A binder at this site has to cover exposed β-strands and their neighbouring loops and helix, where tryptophan, valine and proline lie among charged side chains. The chemical problem is to shield the nonpolar surfaces from water without leaving polar groups buried and unpaired. The target is an Actinomycetes protein of the polyketide cyclase / dehydrase and lipid transport family, or possibly one domain of it.

Target sequence: MPKNLEATVDILAAPERVWQIVSDLSRMPEFSPMTRKMIPLGTPKAGTWTVNWNKDGWKVWPTSSRIVRFEPEREFAFRMNENGTTWSFTLEPIANGTRLTERRDVSAGVRWPVRKVIDTVLGGEPAFEENLLDGMKKTLAAIKAAAEAA

The starting design is a 92-residue minibinder that meets the target with its second and third helices.

Starting sequence: DKKTREAKKAIERFLLFLIKLAKDLKKYRERNDDDDDEETRQFLKAFYIFIELLLESYKEVKLRSPAQFQSFLIISSIALAIFLAYVRRRRR

All structures and outcomes described here are computed predictions, and none has been measured. Edits always refer to the binder, and each round is compared with the baseline, the best design so far.

Round 1 applies A79Q/Y86K to helix 3, where A79 grazes target P62 and E82, and Y86 just reaches target N81. Predicted affinity is much lower. The variant cannot be placed reliably on the target, so contacts do not explain the loss.

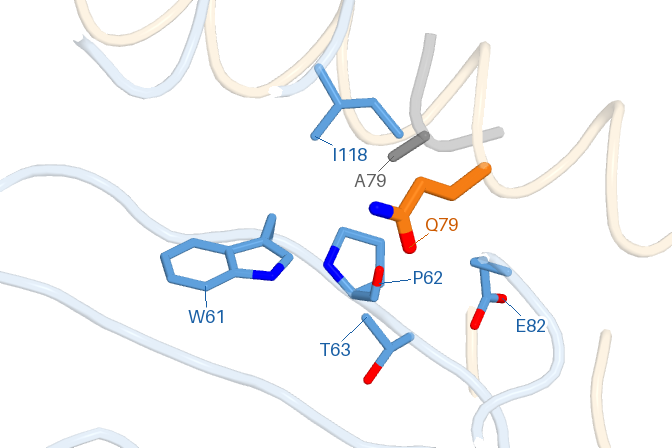
A79Q beside target P62, T63 and E82, with the old side chain in gray, the new one in orange and target residues in blue. In every panel, a dashed line is a polar contact in that particular model; the text counts only contacts that most of the models share.

Round 2 turns to helix 2 with Q42W/F50Y/L53M. Q42 lies against target W49 and hydrogen-bonds to its backbone, F50 covers target P62 and T63, and L53 meets target W53. Predicted affinity falls sharply, and no dependable binding mode emerges. Losing the glutamine's hydrogen bond or burying a tyrosine hydroxyl could be responsible, but the edits cannot be separated.

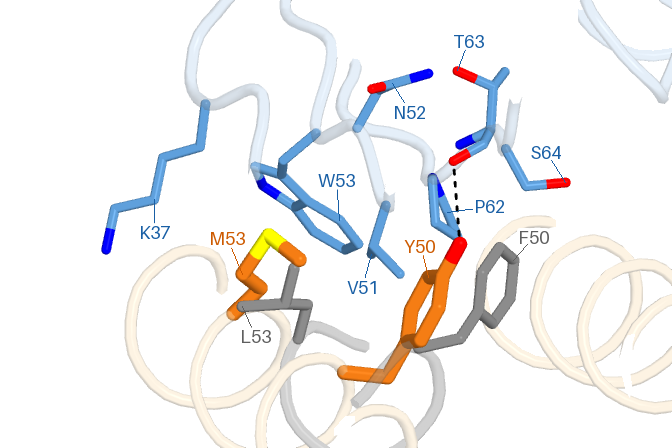
F50Y and L53M near target V51, W53, P62 and T63.

In round 3, S57G/I82L replaces a serine that hydrogen-bonds to target W53 and touches target V60, along with an isoleucine resting on target E82. The result is lower predicted affinity and an uncertain complex. Glycine has no hydroxyl and tends to loosen helices, although the reshaped side chain at 82 may also matter.

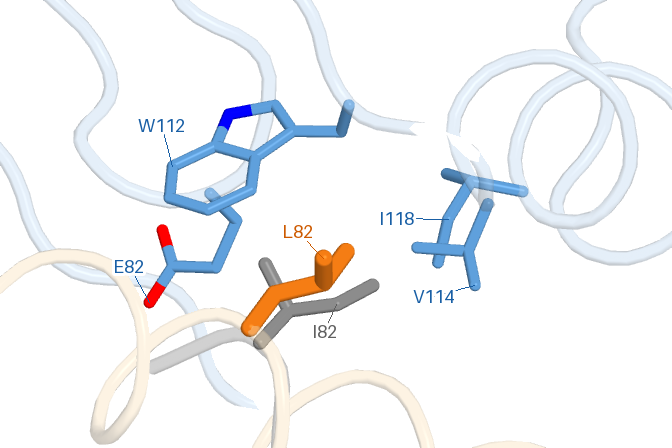
I82L among target E82, W112, V114 and I118.

Round 4 tests E39D alone, at a helix 2 glutamate that forms a salt bridge with target R66. Predicted affinity is lower, with no trustworthy placement. Aspartate keeps the charge but is a methylene shorter, so it may reach the arginine less easily in this design.

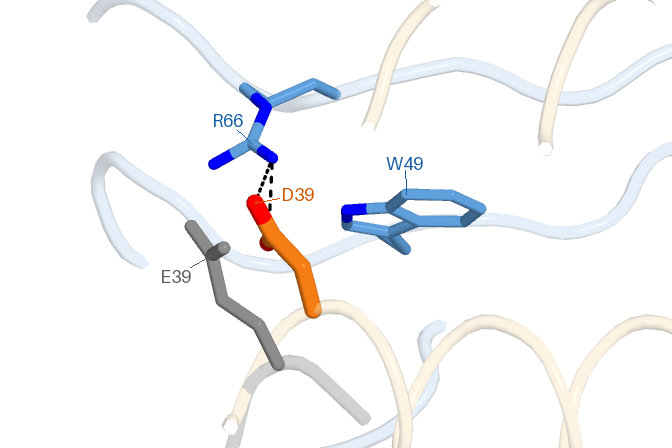
E39D beside target W49 and R66.

Round 5 changes the same partner of target R66 with E39Q. Here predicted affinity is much lower, and the interface is again unresolved. Since glutamine keeps the length but not the charge, the comparison with aspartate suggests that charge matters more.

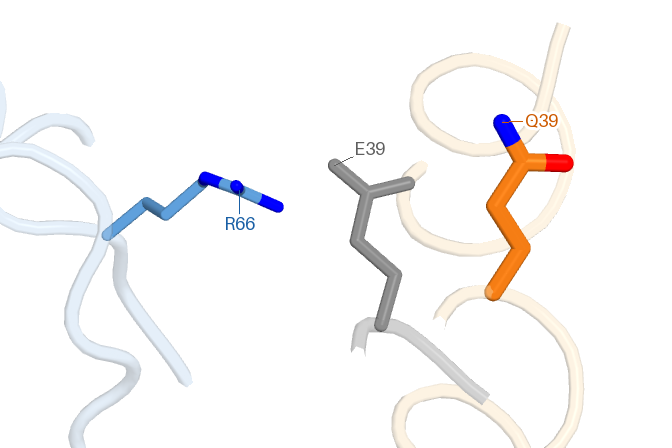
E39Q near target R66, with the variant superimposed on the starting design's pose.

Round 6 combines E39D/S71T/Y86K. In the baseline, E39 pairs with target R66, while S71 and Y86 on helix 3 only brush target W58 and N81, respectively. Predicted affinity is much higher, and all three edits enter the baseline. D39 keeps the salt bridge and adds a hydrogen bond to target W49, T71 fits against target W58 and V121, and K86 lies along target W49 and N81. Binder Q42 and A46 gain contact with target L41, while binder F83 leaves target W49.

Threonine's extra methyl group plausibly fills a nonpolar gap. Yet although S71T is the only edit here not already seen in a losing variant, it is not tested alone, and the gain may depend on the combination.

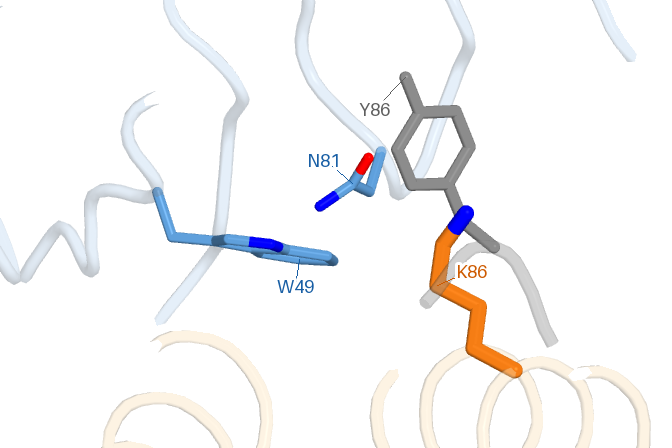
Y86K beside target W49 and N81, with the starting binder superimposed on the variant's pose.

Round 7 introduces F43H/V61E/L63H. On helix 2, F43 contacts target W49 and V61 contacts target W58 and V60; L63, in the following loop, also meets W58. The variant has much lower predicted affinity and no well-defined position. All three edits put polar groups against nonpolar surface, which probably costs hydration with little in return.

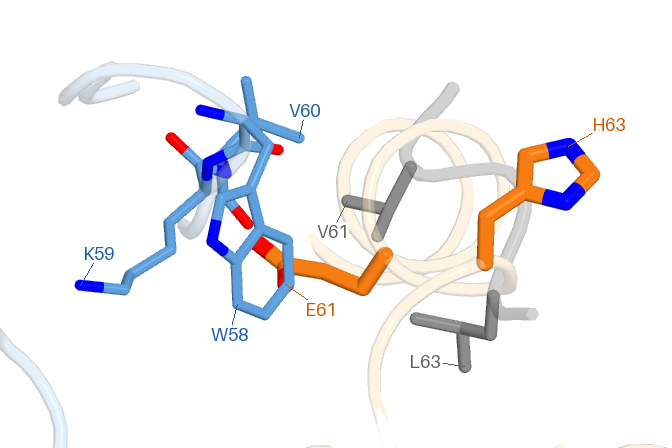
V61E and L63H near target W58, K59 and V60, with the variant overlaid on the baseline pose.

Round 8 makes the single edit Q68R, where helix 3 leans on target W58. Predicted affinity drops steeply. With no reliable structure the cause is uncertain, but arginine's length or charge may be hard to accommodate beside this loop.

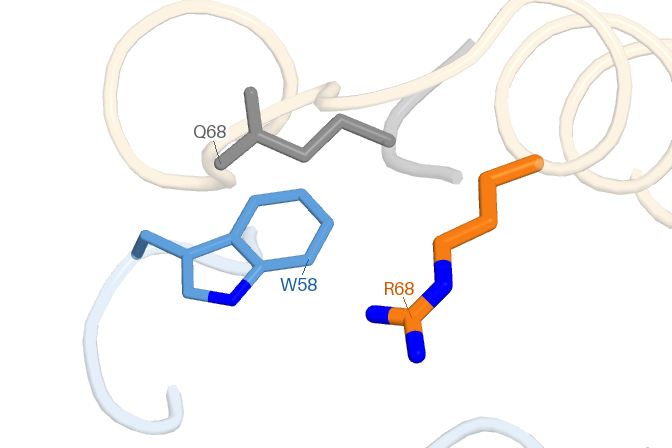
Q68R next to target W58, with the variant overlaid on the baseline pose.

Round 9, Q68R/I78T, alters that same neighbour of target W58 together with a helix 3 isoleucine that touches target V117. Again predicted affinity is much lower and the binding mode unsettled. Threonine may weaken a hydrophobic contact, but Q68R causes a large loss by itself, so the effect of I78T is unknown.

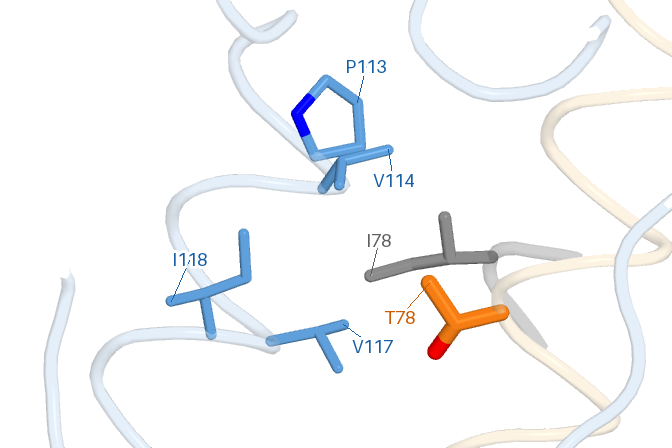
I78T facing target P113, V114, V117 and I118.

In round 10, F50K replaces the helix 2 ring that covers target P62 and T63. Much lower predicted affinity follows, without a credible complex. Aromatic rings stack well on proline, whereas lysine would probably bring an unpaired charge into the middle of the interface.

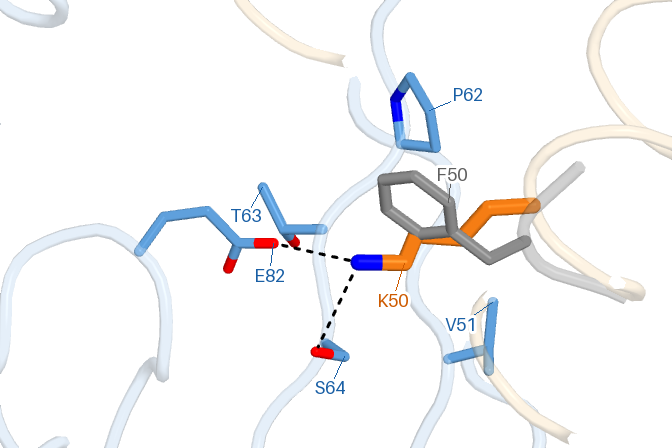
F50K near target V51, P62, T63 and S64.

Round 11 tries A79S, at a helix 3 alanine with no persistent target contact in this baseline. Predicted affinity is higher, and the edit is carried forward. S79 touches target E82 and hydrogen-bonds to it, although binder K86 loses contact with target N81. The likely benefit is a small donor for a carboxylate that alanine cannot satisfy.

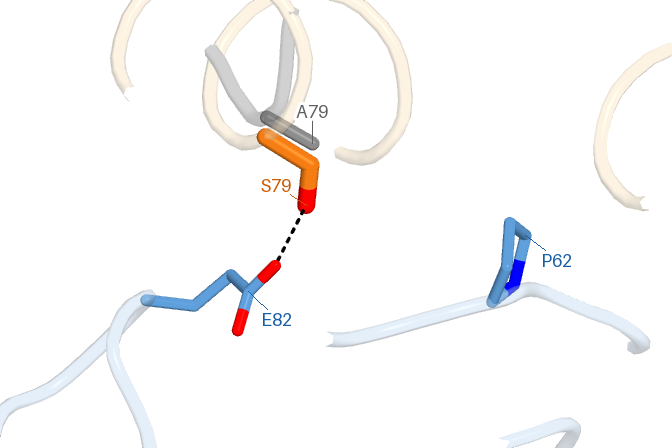
A79S beside target P62 and E82.

Round 12 applies V61M/S79Q, changing a valine that now touches target V60 and the serine bonded to target E82. The pair gives higher predicted affinity and joins the baseline. M61 extends across target W58, K59 and V60, while Q79 keeps the bond to E82 and adds one to the backbone of target P62. Binder T71 and I75 lose their contacts with target W58 and W61, respectively.

Longer reach may help at either position. Notably, Q79 and K86, the pair that lowers predicted affinity in round 1, are now both present, which suggests that their value depends on the surrounding sequence.

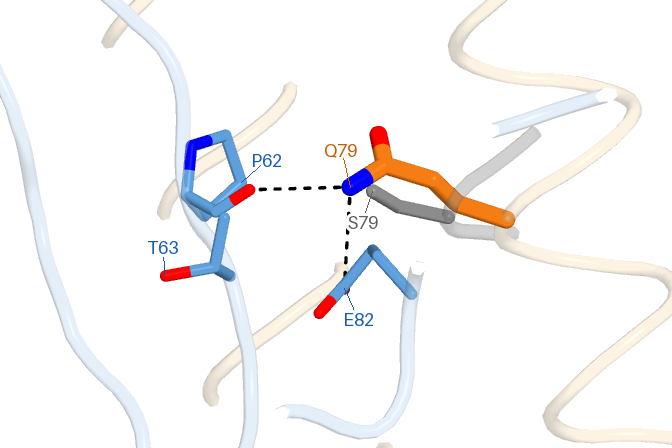
S79Q near target P62, T63 and E82.

Round 13 tests S57G by itself, at the helix 2 serine that bonds to target W53 and rests against target V60. Predicted affinity is much lower, and the variant has no dependable placement. This time the loss belongs to glycine alone, probably through the missing hydrogen bond, a more flexible helix, or both.

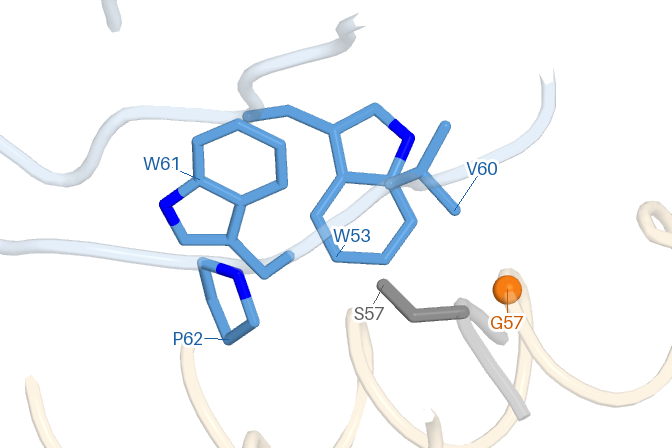
S57G among target W53, V60, W61 and P62.

Round 14 makes L54I/R64S. L54 on helix 2 contacts target P62, whereas R64 in the loop has no lasting partner on the target. Predicted affinity is essentially unchanged, so the baseline stays. I54 still meets P62, S64 remains free of the target, and binder F50 gains a contact with target S64. Preserving the aliphatic contact seems sufficient here.

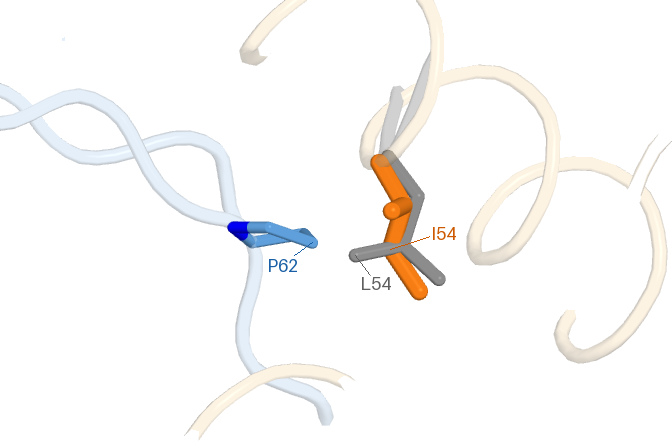
L54I beside target P62.

Round 15 introduces K45Q/F50M on helix 2, where K45 lies against target L41 and F50 against target P62 and T63. Predicted affinity is much lower. Both new residues keep those partners, and binder A46 loses target L41, a change that hardly explains so large a drop. Methionine may substitute poorly for a flat ring, but K45Q could contribute too.

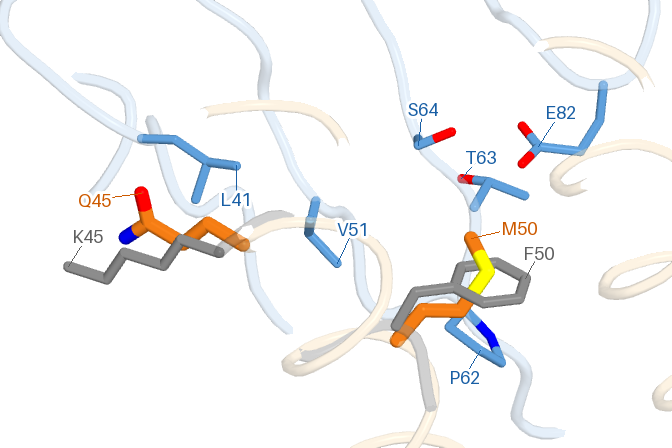
F50M and K45Q near target L41, V51, P62 and T63.

The best design overall is that of round 12, which carries E39D/V61M/S71T/A79Q/Y86K and has much higher predicted affinity than the start.

Final sequence: DKKTREAKKAIERFLLFLIKLAKDLKKYRERNDDDDDEDTRQFLKAFYIFIELLLESYKEMKLRSPAQFQTFLIISSIQLAIFLAKVRRRRR

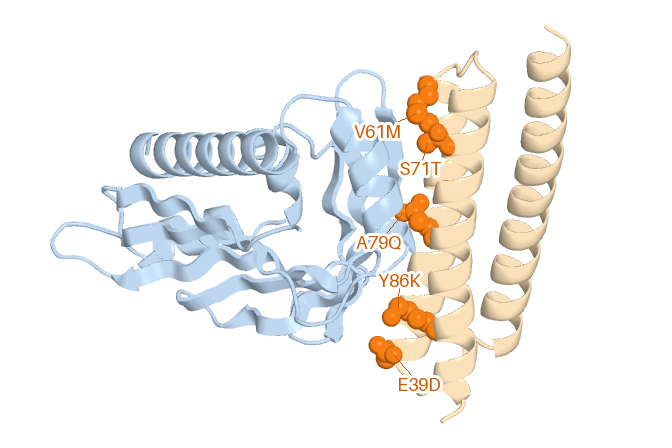
The whole final complex, with the target in pale blue, the binder in pale orange and the side chains that differ from the start as orange spheres.

For this target, the predictions favor a largely hydrophobic helix 2 face with precisely placed polar groups. Phenylalanine at binder position 50 covers target P62 and T63, and every variant replacing it has much lower predicted affinity, though only lysine is tested alone. Around it, the favored binder has F43 on target W49, L53 on target W53, leucine or isoleucine at 54, and nonpolar M61 and L63 by target W58. On helix 3, T71, I75 and I78 cover the target's helical valines, and K86 lies along target W49.

The preferred polar anchors are an acid at 39 for target R66, Q42 for the backbone of target W49, serine at 57 for target W53, and a hydrogen-bond donor at 79 for target E82. Binder E60 also pairs with target R36 and K55, but is untested. The predictions argue against neutralizing position 39, placing lysine at 50, glycine at 57 or arginine at 68, and making 43, 61 and 63 polar together. They favor D39, Q79 and K86 in the company of the other retained edits, so these residues should not be expected to help in isolation.